Client: The target is the transcription elongation factor GreA from Thermodesulfobium, perhaps only one domain of it. GreA helps stalled RNA polymerase get moving again. The binder is a minibinder of 82 residues, and these are the two starting sequences.

Target: MKEIINLTQEGYDRLKNELEYLRDVKLKEISERIQEAKDFAEDFGNLEYEEAKSEQAMVLARVNELEAQLSNARIIDKDKIEISRVGIGCKVVVKDLNKKTIKEYTILEPIEADPVNGKISFQSPVGKALFGKQVGDEVTVHTPGGQTIKLKVVSIERA

Starting binder: SDEEFVRRVREAAGGGDRERAELALEAIAEVRGLPEPPEIDEEFLDFYAELASQMLSLHVTSRSAAEARERFAEYIEAVEEL

In silico complex, binder last:
Amino acid sequence: MKEIINLTQEGYDRLKNELEYLRDVKLKEISERIQEAKDFAEDFGNLEYEEAKSEQAMVLARVNELEAQLSNARIIDKDKIEISRVGIGCKVVVKDLNKKTIKEYTILEPIEADPVNGKISFQSPVGKALFGKQVGDEVTVHTPGGQTIKLKVVSIERA
Amino acid sequence: SDEEFVRRVREAAGGGDRERAELALEAIAEVRGLPEPPEIDEEFLDFYAELASQMLSLHVTSRSAAEARERFAEYIEAVEEL
């Protein structure tokens, strides 16, 4: 049984647009490259043919991943996001107790994560540690980079 | 190199979680100029395997291998403390 994933409307739309682009545009372009390579090649061992087949495989792998995730997706109702505890769709303000600074994270499903913009997976080390916590809770996180950070939940808002 | 990045994406596309994590760590080592990839910390196996999925997404949505590799380097800097 596949788990239901919860996406923001914006995340769902972005991923659906990527899927449609890969399926309707990119794969068609690659199919034409493959056919053209076959039409002009003395045999099927030429570099262009092999390169196009390799690209096809990579695009199909991503398409399959997107299809699987989106088929199990449910759109978060922004007005019903519970903020008593950290959950999917929450914007969490934390105090970094080591650096004595304020940080802000939006907690989302892995496929929607965008760490550059503060959108982290609930399955990331920081995301896991914060998930289910309440305002005032403190957590200690061991990061993949080898650091230990201590965070205190300051506020929980709807993203 | 650009060619090595694409090779890793190709191999990761068909691999299991451990192979995908190993390929992601190789890519990280190259980006950071490390002589060898770090060993997989089992606590973070899923994290590194998911990073391989990000490499795939970046490759197929970029105009070139060079662009994909640059975007991956920026992504790695962003996740350092996550």
């Amino acid at each position: 049984m596949k788990e239901i994933i919860n996406l923001t409307q914006e995340g769902y739309d972005r991923l659906k647009n990527e899927l449609e682009y890969l399926r309707d545009v990119k794969l068609k372009e690659i199919s034409e490259r493959i056919q053209e390579a076959k039409d002009f090649a003395e045999d099927f061992g030429n570099l262009e043919y092999e390169e196009a087949k390799s690209e096809q495989a990579m695009v199909l792998a991503r398409v399959n991943e997107l299809e699987a995730q989106l088929s199990n997706a449910r759109i978060i109702d922004k007005d019903k996001i519970e903020i008593s505890r950290v959950g999917i769709g929450c914007k969490v303000v934390v105090k970094d107790l080591n650096k004595k600074t304020i940080k802000e994270y939006t907690i989302l499903e892995p496929i929607e994560a965008d760490p550059v913009n503060g959108k982290i997976s609930f399955q990331s080390p920081v995301g896991k540690a914060l998930f289910g916590k309440q305002v005032g809770d403190e957590v200690t996180v061991h990061t993949p980079g080898g650091q230990t950070i201590k965070l205190k939940v300051v506020s929980i808002e709807r993203a | 190199s650009d060619e090595e990045f694409v090779r890793r994406v190709r191999e990761a596309a068909g691999g299991g979680d451990r192979e995908r994590a190993e390929l992601a760590l190789e890519a990280i080592a190259e980006v950071r100029g490390l002589p060898e990839p770090p060993e997989i910390d089992e606590e973070f196996l899923d994290f590194y395997a998911e990073l391989a999925s990000q490499m795939l997404s970046l490759h197929v949505t970029s105009r070139s291998a060079a662009e994909a590799r640059e975007r991956f380097a920026e992504y790695i800097e962003a996740v350092e403390e996550l």

What does the site look like?

Consultant: It has two neighbouring parts. One is a helical surface, where the target's L22, M58, V59 and A61 offer greasy contacts among the charged E18, E55, R62 and E65. The other is built from loops and strands, with the target's Y105, P115, I120, P125, V126, T143 and P144. The starting binder covers the first mainly with its helix 3, through L56, S57, H59 and V60, and the second with F44, F47 and its C-terminal end. The structures and the binding changes alike are a computational model's predictions, not observations.

Client: The first round pairs two mutations, V6→I in the binder's helix 1 and T61→I in its helix 3. How does the pair fare?

Consultant: It is predicted to bind worse than the reference, which stays as it is. V6 grazes the target's M58, and I6 loses even that. At position 61, both threonine and isoleucine pack against the target's E18. A greasier side chain probably gains little beside a charged glutamate, but the round can't say which mutation does the harm.

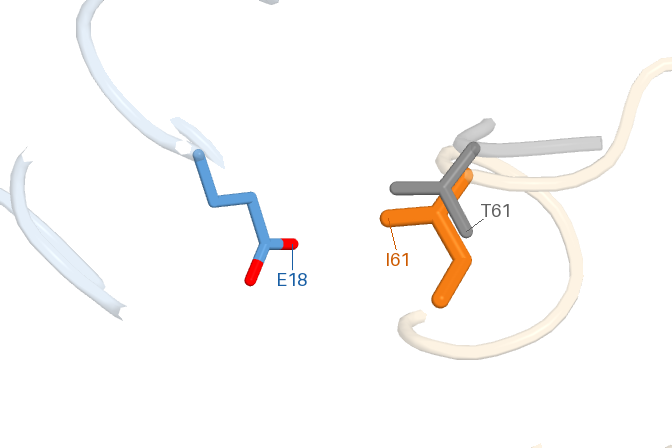
T61→I beside the target's E18, with the old side chain in gray, the new one in orange and the target's residue in blue. The close-ups each come from a single predicted structure, whose polar contacts are dashed; a bond that most other predictions lack is treated as absent in the text.

Client: What about A13→L alone, also in helix 1?

Consultant: This one comes out behind in the prediction, and the reference is kept. A13 lightly touches the target's A61. L13 reaches M58 as well, but both contacts are slight. The larger side chain may simply be more than this spot can use.

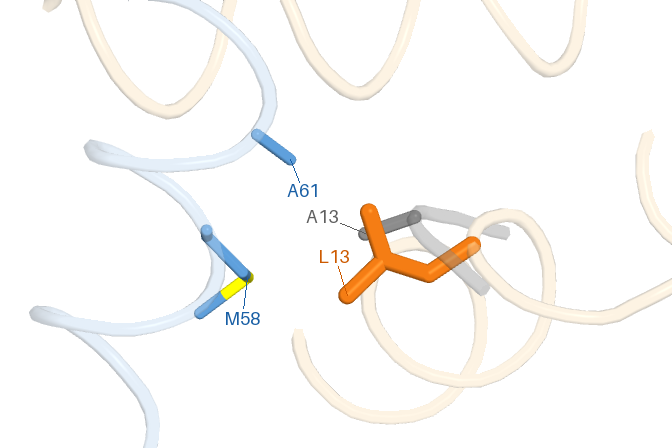
A13→L near the target's M58 and A61.

Client: The next round joins F44→T, in a loop, with V60→M, in helix 3.

Consultant: The pair is a far poorer predicted binder, so the reference doesn't change. F44 packs on the target's P125, T143 and P144, and T44 has no lasting contact at all. M60 still covers L22, M58, V59 and R62, as V60 does. Losing the aromatic ring from the proline-rich patch is a likely part of the problem, though the mutations aren't separated.

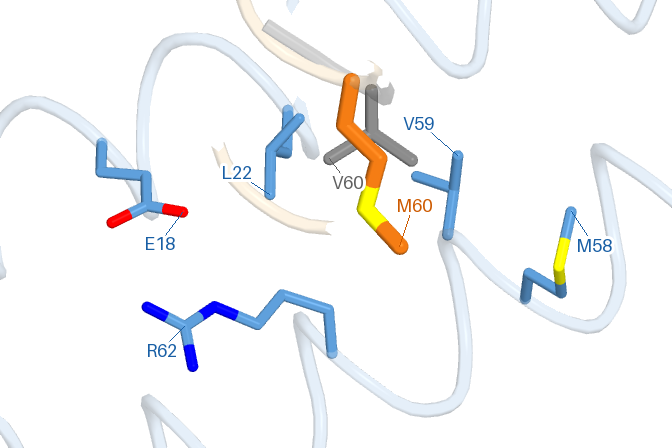
V60→M among the target's E18, L22, M58, V59 and R62.

Client: Then V60→L by itself: a different greasy side chain at the same place?

Consultant: It is predicted to bind worse, and the reference stands. L60 keeps the target's M58, V59 and R62 but loses L22. Nearby, the binder's S57 also gives up its hydrogen bond to R62. The likely reason is size, since leucine is bulkier than valine in a spot that valine already fills.

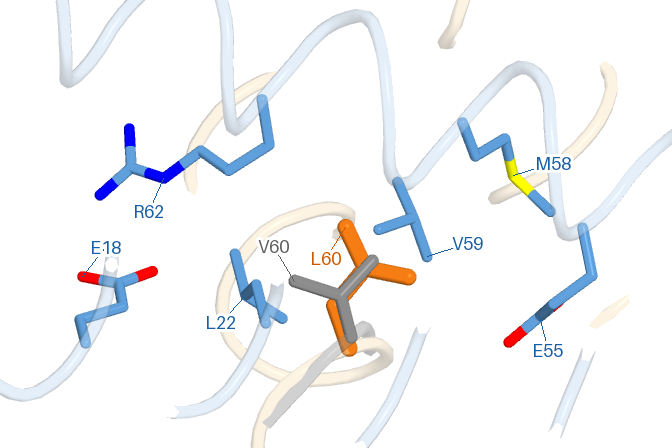
V60→L with the target's E18, L22, E55, M58, V59 and R62.

Client: And V60→I, made together with E81→R near the C-terminus?

Consultant: Far behind in the prediction, so the reference remains in place. I60 keeps the target's L22, V59 and R62 but loses M58. E81 forms a salt bridge with the target's K103, and R81 makes no steady contact. Arginine has the same charge as that lysine, which plausibly hurts, but the round doesn't divide the blame.

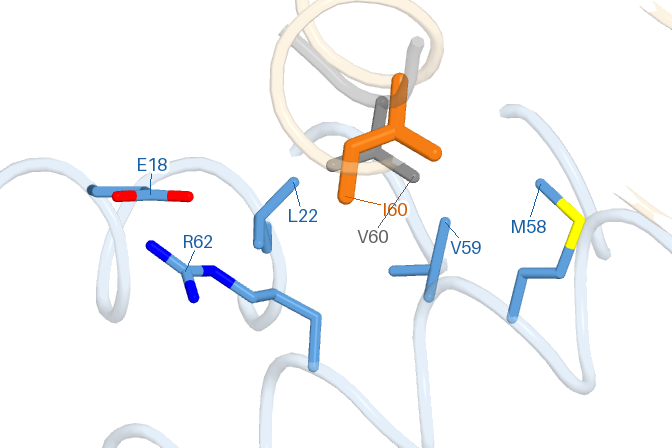
V60→I near the target's E18, L22, M58, V59 and R62.

Client: Now L56→F alone, in helix 3.

Consultant: This mutation makes a far poorer predicted binder, and the reference is unchanged. L56 packs on the target's M58, A61 and R62, whereas F56 holds on to none of them. The binder's S57 and H59 also lose their hydrogen bonds to R62 and E55. A bulky, rigid ring probably doesn't fit where leucine does.

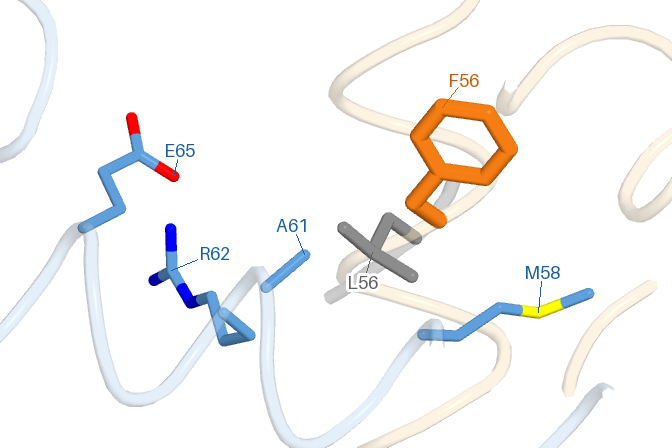
L56→F near the target's M58, A61, R62 and E65.

Client: The following round goes back to position 44 with F44→Y, and adds E80→P in the C-terminal loop.

Consultant: The pair comes out ahead in the prediction and becomes the new reference. Y44 keeps F44's packing on the target's P125, T143 and P144, and its side chain adds a hydrogen bond to the backbone of H142. E80 only skims T143 and G145, while P80 packs on Y105 and I120. Tyrosine probably helps by keeping the ring and adding a polar group, but the two mutations arrive together and share the credit.

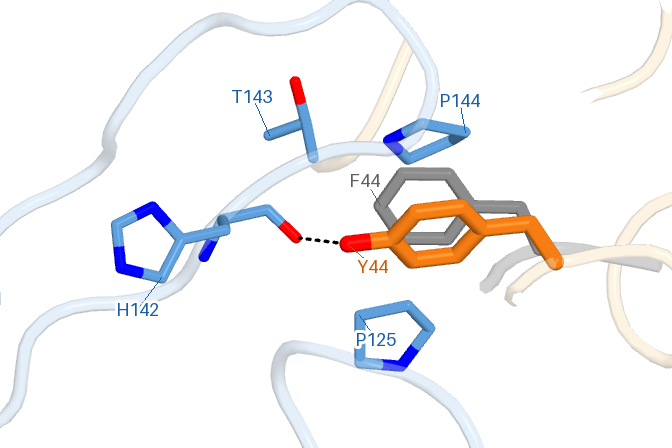
F44→Y with the target's P125, H142, T143 and P144.

Client: With Y44 and P80 in the reference, what do L56→F and P80→F do together?

Consultant: They are predicted to bind far worse, and the reference holds. F56 keeps only the target's M58. F80 leaves Y105 and I120 for P144, and the whole binder settles differently on the target. L56→F is also far behind on its own, so this round says little about phenylalanine at position 80.

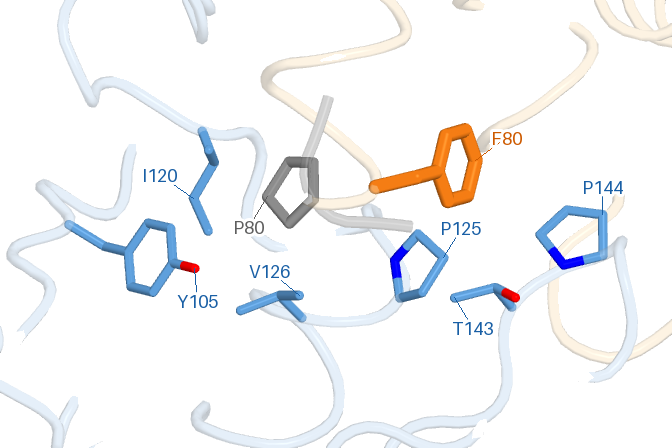
P80→F with the target's Y105, I120, P125, V126, T143 and P144.

Client: D41→E is a small change in a loop. Does it register?

Consultant: It comes out level with the reference, which is retained. D41 has no steady contact with the target, and E41 only brushes P144. The charge is the same and the side chain just slightly longer, so a flat result is no surprise.

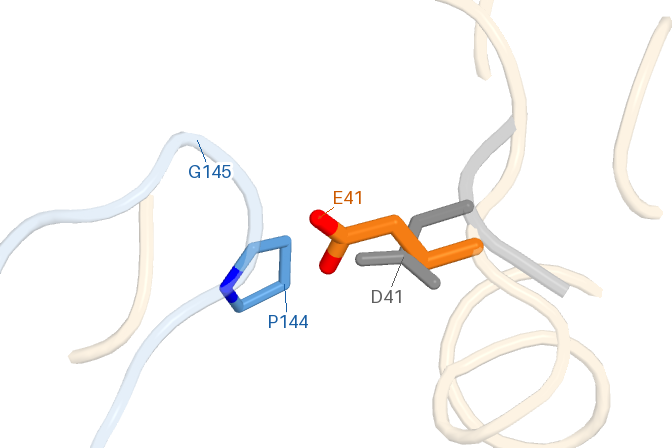
D41→E near the target's P144 and G145.

Client: Back in helix 3, how about L56→A, trimming the side chain instead of enlarging it?

Consultant: That is a poorer predicted binder too, and the reference keeps its leucine. A56 merely grazes the target's M58, where L56 packs on M58, A61 and R62. The binder's V9 loses its packing on M58 as well. Alanine is probably too small to fill the space.

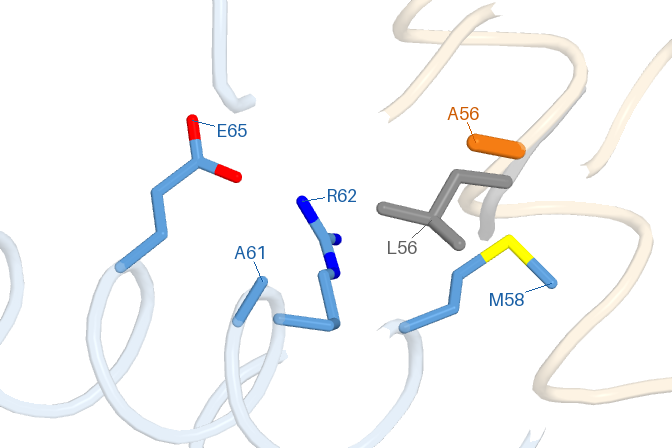
L56→A with the target's M58, A61, R62 and E65.

Client: The next round combines V6→M in helix 1 with Y44→R in the loop.

Consultant: It falls far behind in the prediction, so neither mutation is kept. M6 touches the target's M58 as faintly as V6 does. R44 still packs on P125 and bonds to the backbone of H142, but it loses T143 and P144. A charged, flexible chain is probably a weak stand-in for an aromatic ring here, though the pair isn't split.

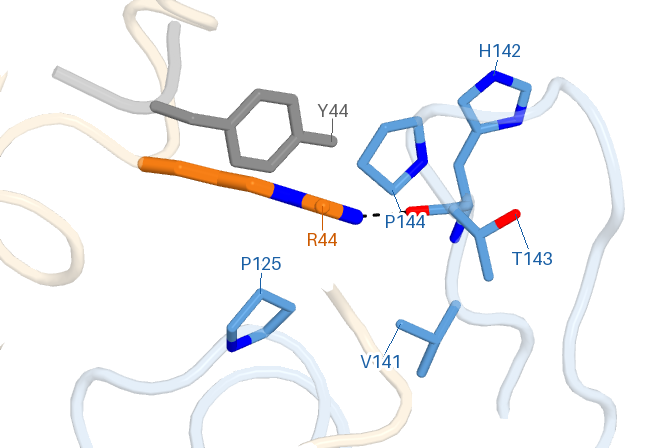
Y44→R near the target's P125, V141, H142, T143 and P144.

Client: And E81→D alone, one carbon shorter, near the C-terminus?

Consultant: It is a better predicted binder and becomes the new reference. The contacts don't readily explain why. E81 packs on the target's P125 and V126, with hydrogen bonds to S124 and to the backbone of V126. D81 gives up those bonds and packs on V126 and I149. Elsewhere, the binder's E43 gains a backbone hydrogen bond to K128.

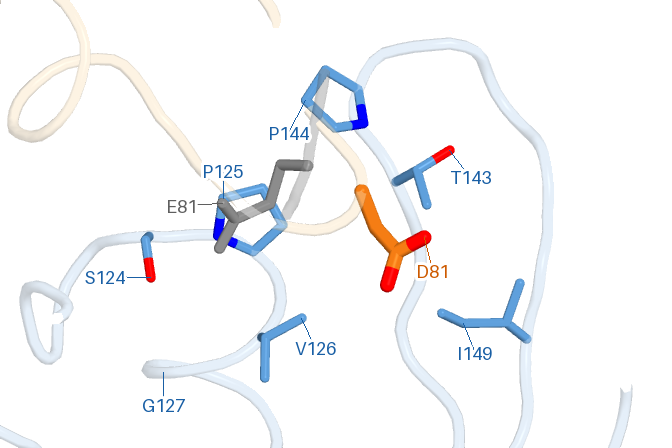
E81→D with the target's S124, P125, V126, G127, T143, P144 and I149.

Client: From that reference, what happens with Y44→I and L56→Q together?

Consultant: The double mutant is predicted to bind worse, and the reference stays. Y44 packs on the target's P125 and P144 and bonds to the backbone of H142. I44 has only glancing contacts, and Q56 barely meets A61. Both changes look unhelpful, since one removes an aromatic ring and the other puts a polar group at a greasy contact, but their shares are unknown.

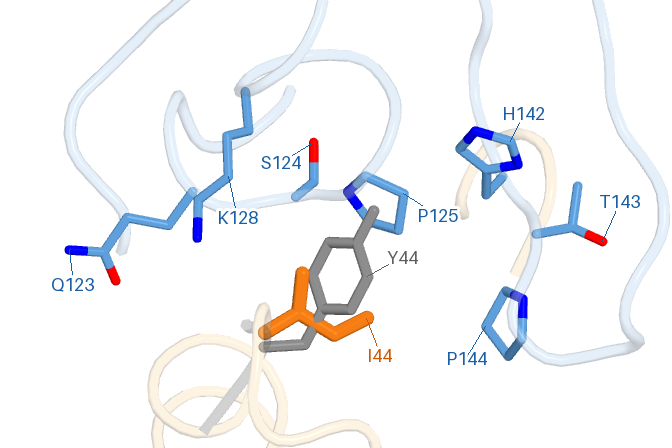
Y44→I near the target's Q123, S124, P125, K128, H142, T143 and P144.

Client: Next, Y48→M and V60→W, both in helix 3.

Consultant: Together they come out far behind in the prediction, so the reference is untouched. M48 packs on the target's P144, which Y48 only grazes. W60 keeps V60's contacts with L22, M58, V59 and R62. The cost shows nearby, where the binder's V9 loses M58 and S53 loses its hydrogen bond to E65. Tryptophan's bulk may be the cause, but the mutations aren't isolated.

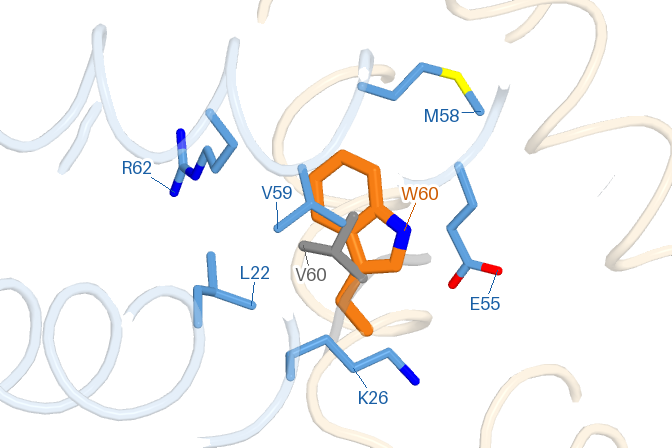
V60→W with the target's L22, K26, E55, M58, V59 and R62.

Client: F47→Y, again in helix 3, adds just a hydroxyl. Does that change the prediction?

Consultant: Hardly: it is about as good a predicted binder as the reference, which is retained. Y47 keeps the target's Q123, S124 and P125 and adds S121. Meanwhile, the binder's Y44 loses its hydrogen bond to H142 and its packing on P144. The gains and losses may roughly cancel.

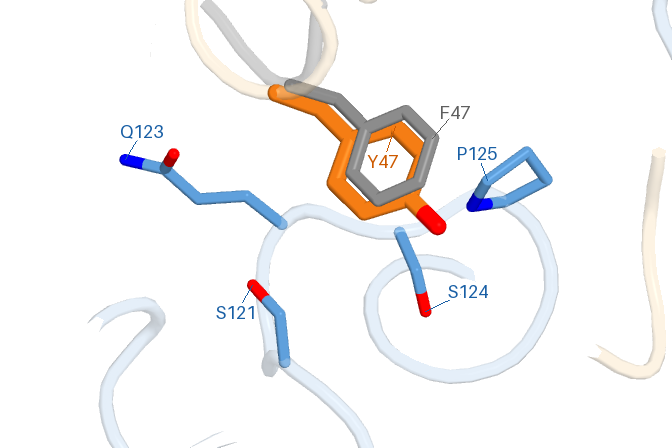
F47→Y near the target's S121, Q123, S124 and P125.

Client: What of V79→Q, in the C-terminal loop?

Consultant: No real change is predicted, and the reference keeps V79. Both side chains pack on the target's P115. Glutamine's chain is probably long enough to cover the proline much as valine does.

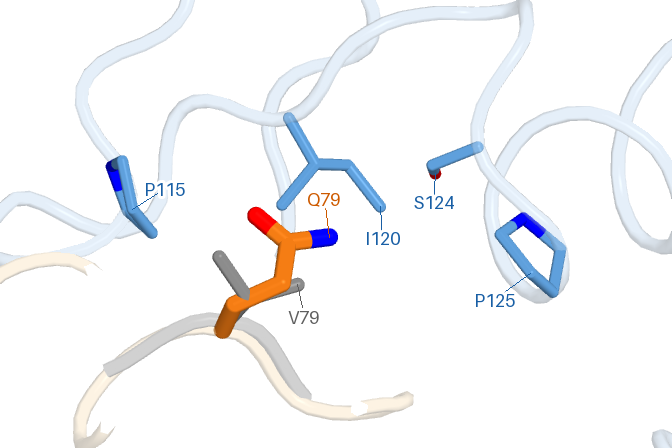
V79→Q with the target's P115, I120, S124 and P125.

Client: Then E43→I, which removes a negative charge from the loop next to Y44?

Consultant: It ends level in the prediction, so the reference carries on unaltered. The backbone hydrogen bond from position 43 to the target's K128 survives, and only the side chain's packing on K128 goes. Glutamate's charge facing that lysine seems to count for little.

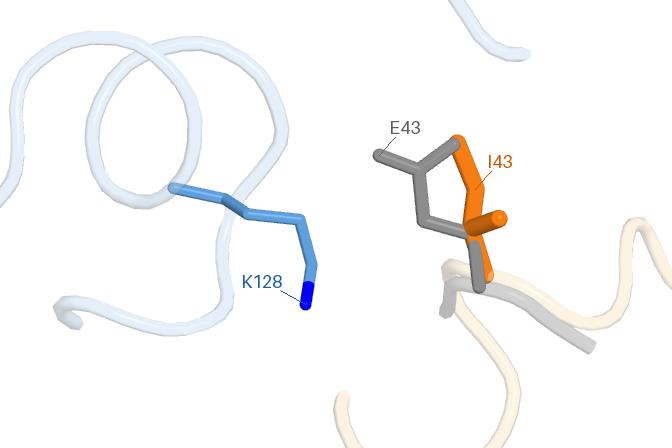
E43→I beside the target's K128.

Client: And the round with Y44→D and L56→P?

Consultant: It is predicted to bind far worse, and the reference remains. D44 and P56 both lose all steady contact with the target. The hydrogen bonds from the binder's S53 and H59 to E65 and E55 go too. Proline tends to disrupt a helix, and aspartate has no ring to lay on the prolines, but the round doesn't weigh one against the other.

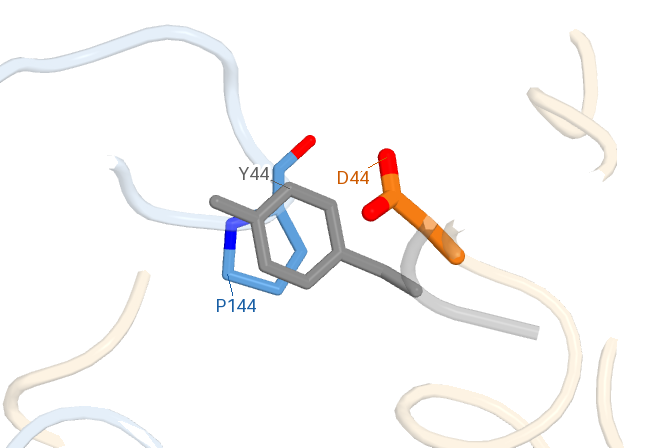
Y44→D near the target's P144, with the old binder laid onto the new pose.

Client: Which design is the best overall, then?

Consultant: The one carrying F44→Y, E80→P and E81→D. It is a far better predicted binder than the starting design, and the model is confident of its interface. Whether it really binds is unknown.

Final binder: SDEEFVRRVREAAGGGDRERAELALEAIAEVRGLPEPPEIDEEYLDFYAELASQMLSLHVTSRSAAEARERFAEYIEAVPDL

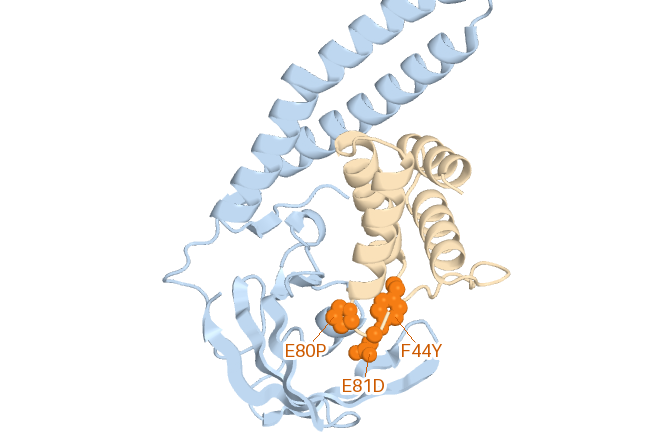
The whole final complex, with the target in pale blue, the binder in pale orange and the side chains that differ from the start as orange spheres.

Client: So what does this target want from a binder?

Consultant: On the helical surface, the predictions favor greasy side chains of just the right size. Leucine at position 56 covers the target's M58, A61 and R62. Phenylalanine and alanine each do worse there alone, and glutamine and proline appear only in losing pairs. Valine at position 60 suits L22, M58, V59 and R62. Leucine is worse on its own, and methionine, isoleucine and tryptophan all sit in pairs that fall far behind. Around them, the binder's S53, S57 and H59 supply polar partners for the target's E65, E18 and E55. No round mutates those three, so they are sensible to keep but unproven.

Client: And the loop and strand side?

Consultant: There the predictions favor an aromatic side chain at position 44, against the target's P125 and P144. Tyrosine can also bond to the backbone of H142. Threonine, arginine, isoleucine and aspartate all lose there, though always with a second mutation. Proline at position 80 packs on Y105, I120 and V126, but it arrives together with Y44, so its own worth is open. Aspartate at position 81 is the clearest gain, being tested alone, even if its contacts don't show why. Arginine there appears only in a losing pair, and the target's K103 nearby is a reason for caution.

Client: Where is there freedom, and what should be avoided?

Consultant: Positions 41, 43, 47 and 79 each tolerate the one swap tried, so they are places to adjust other properties at little predicted cost. The predictions warn against resizing L56, enlarging V60 or A13, and giving up the ring at position 44.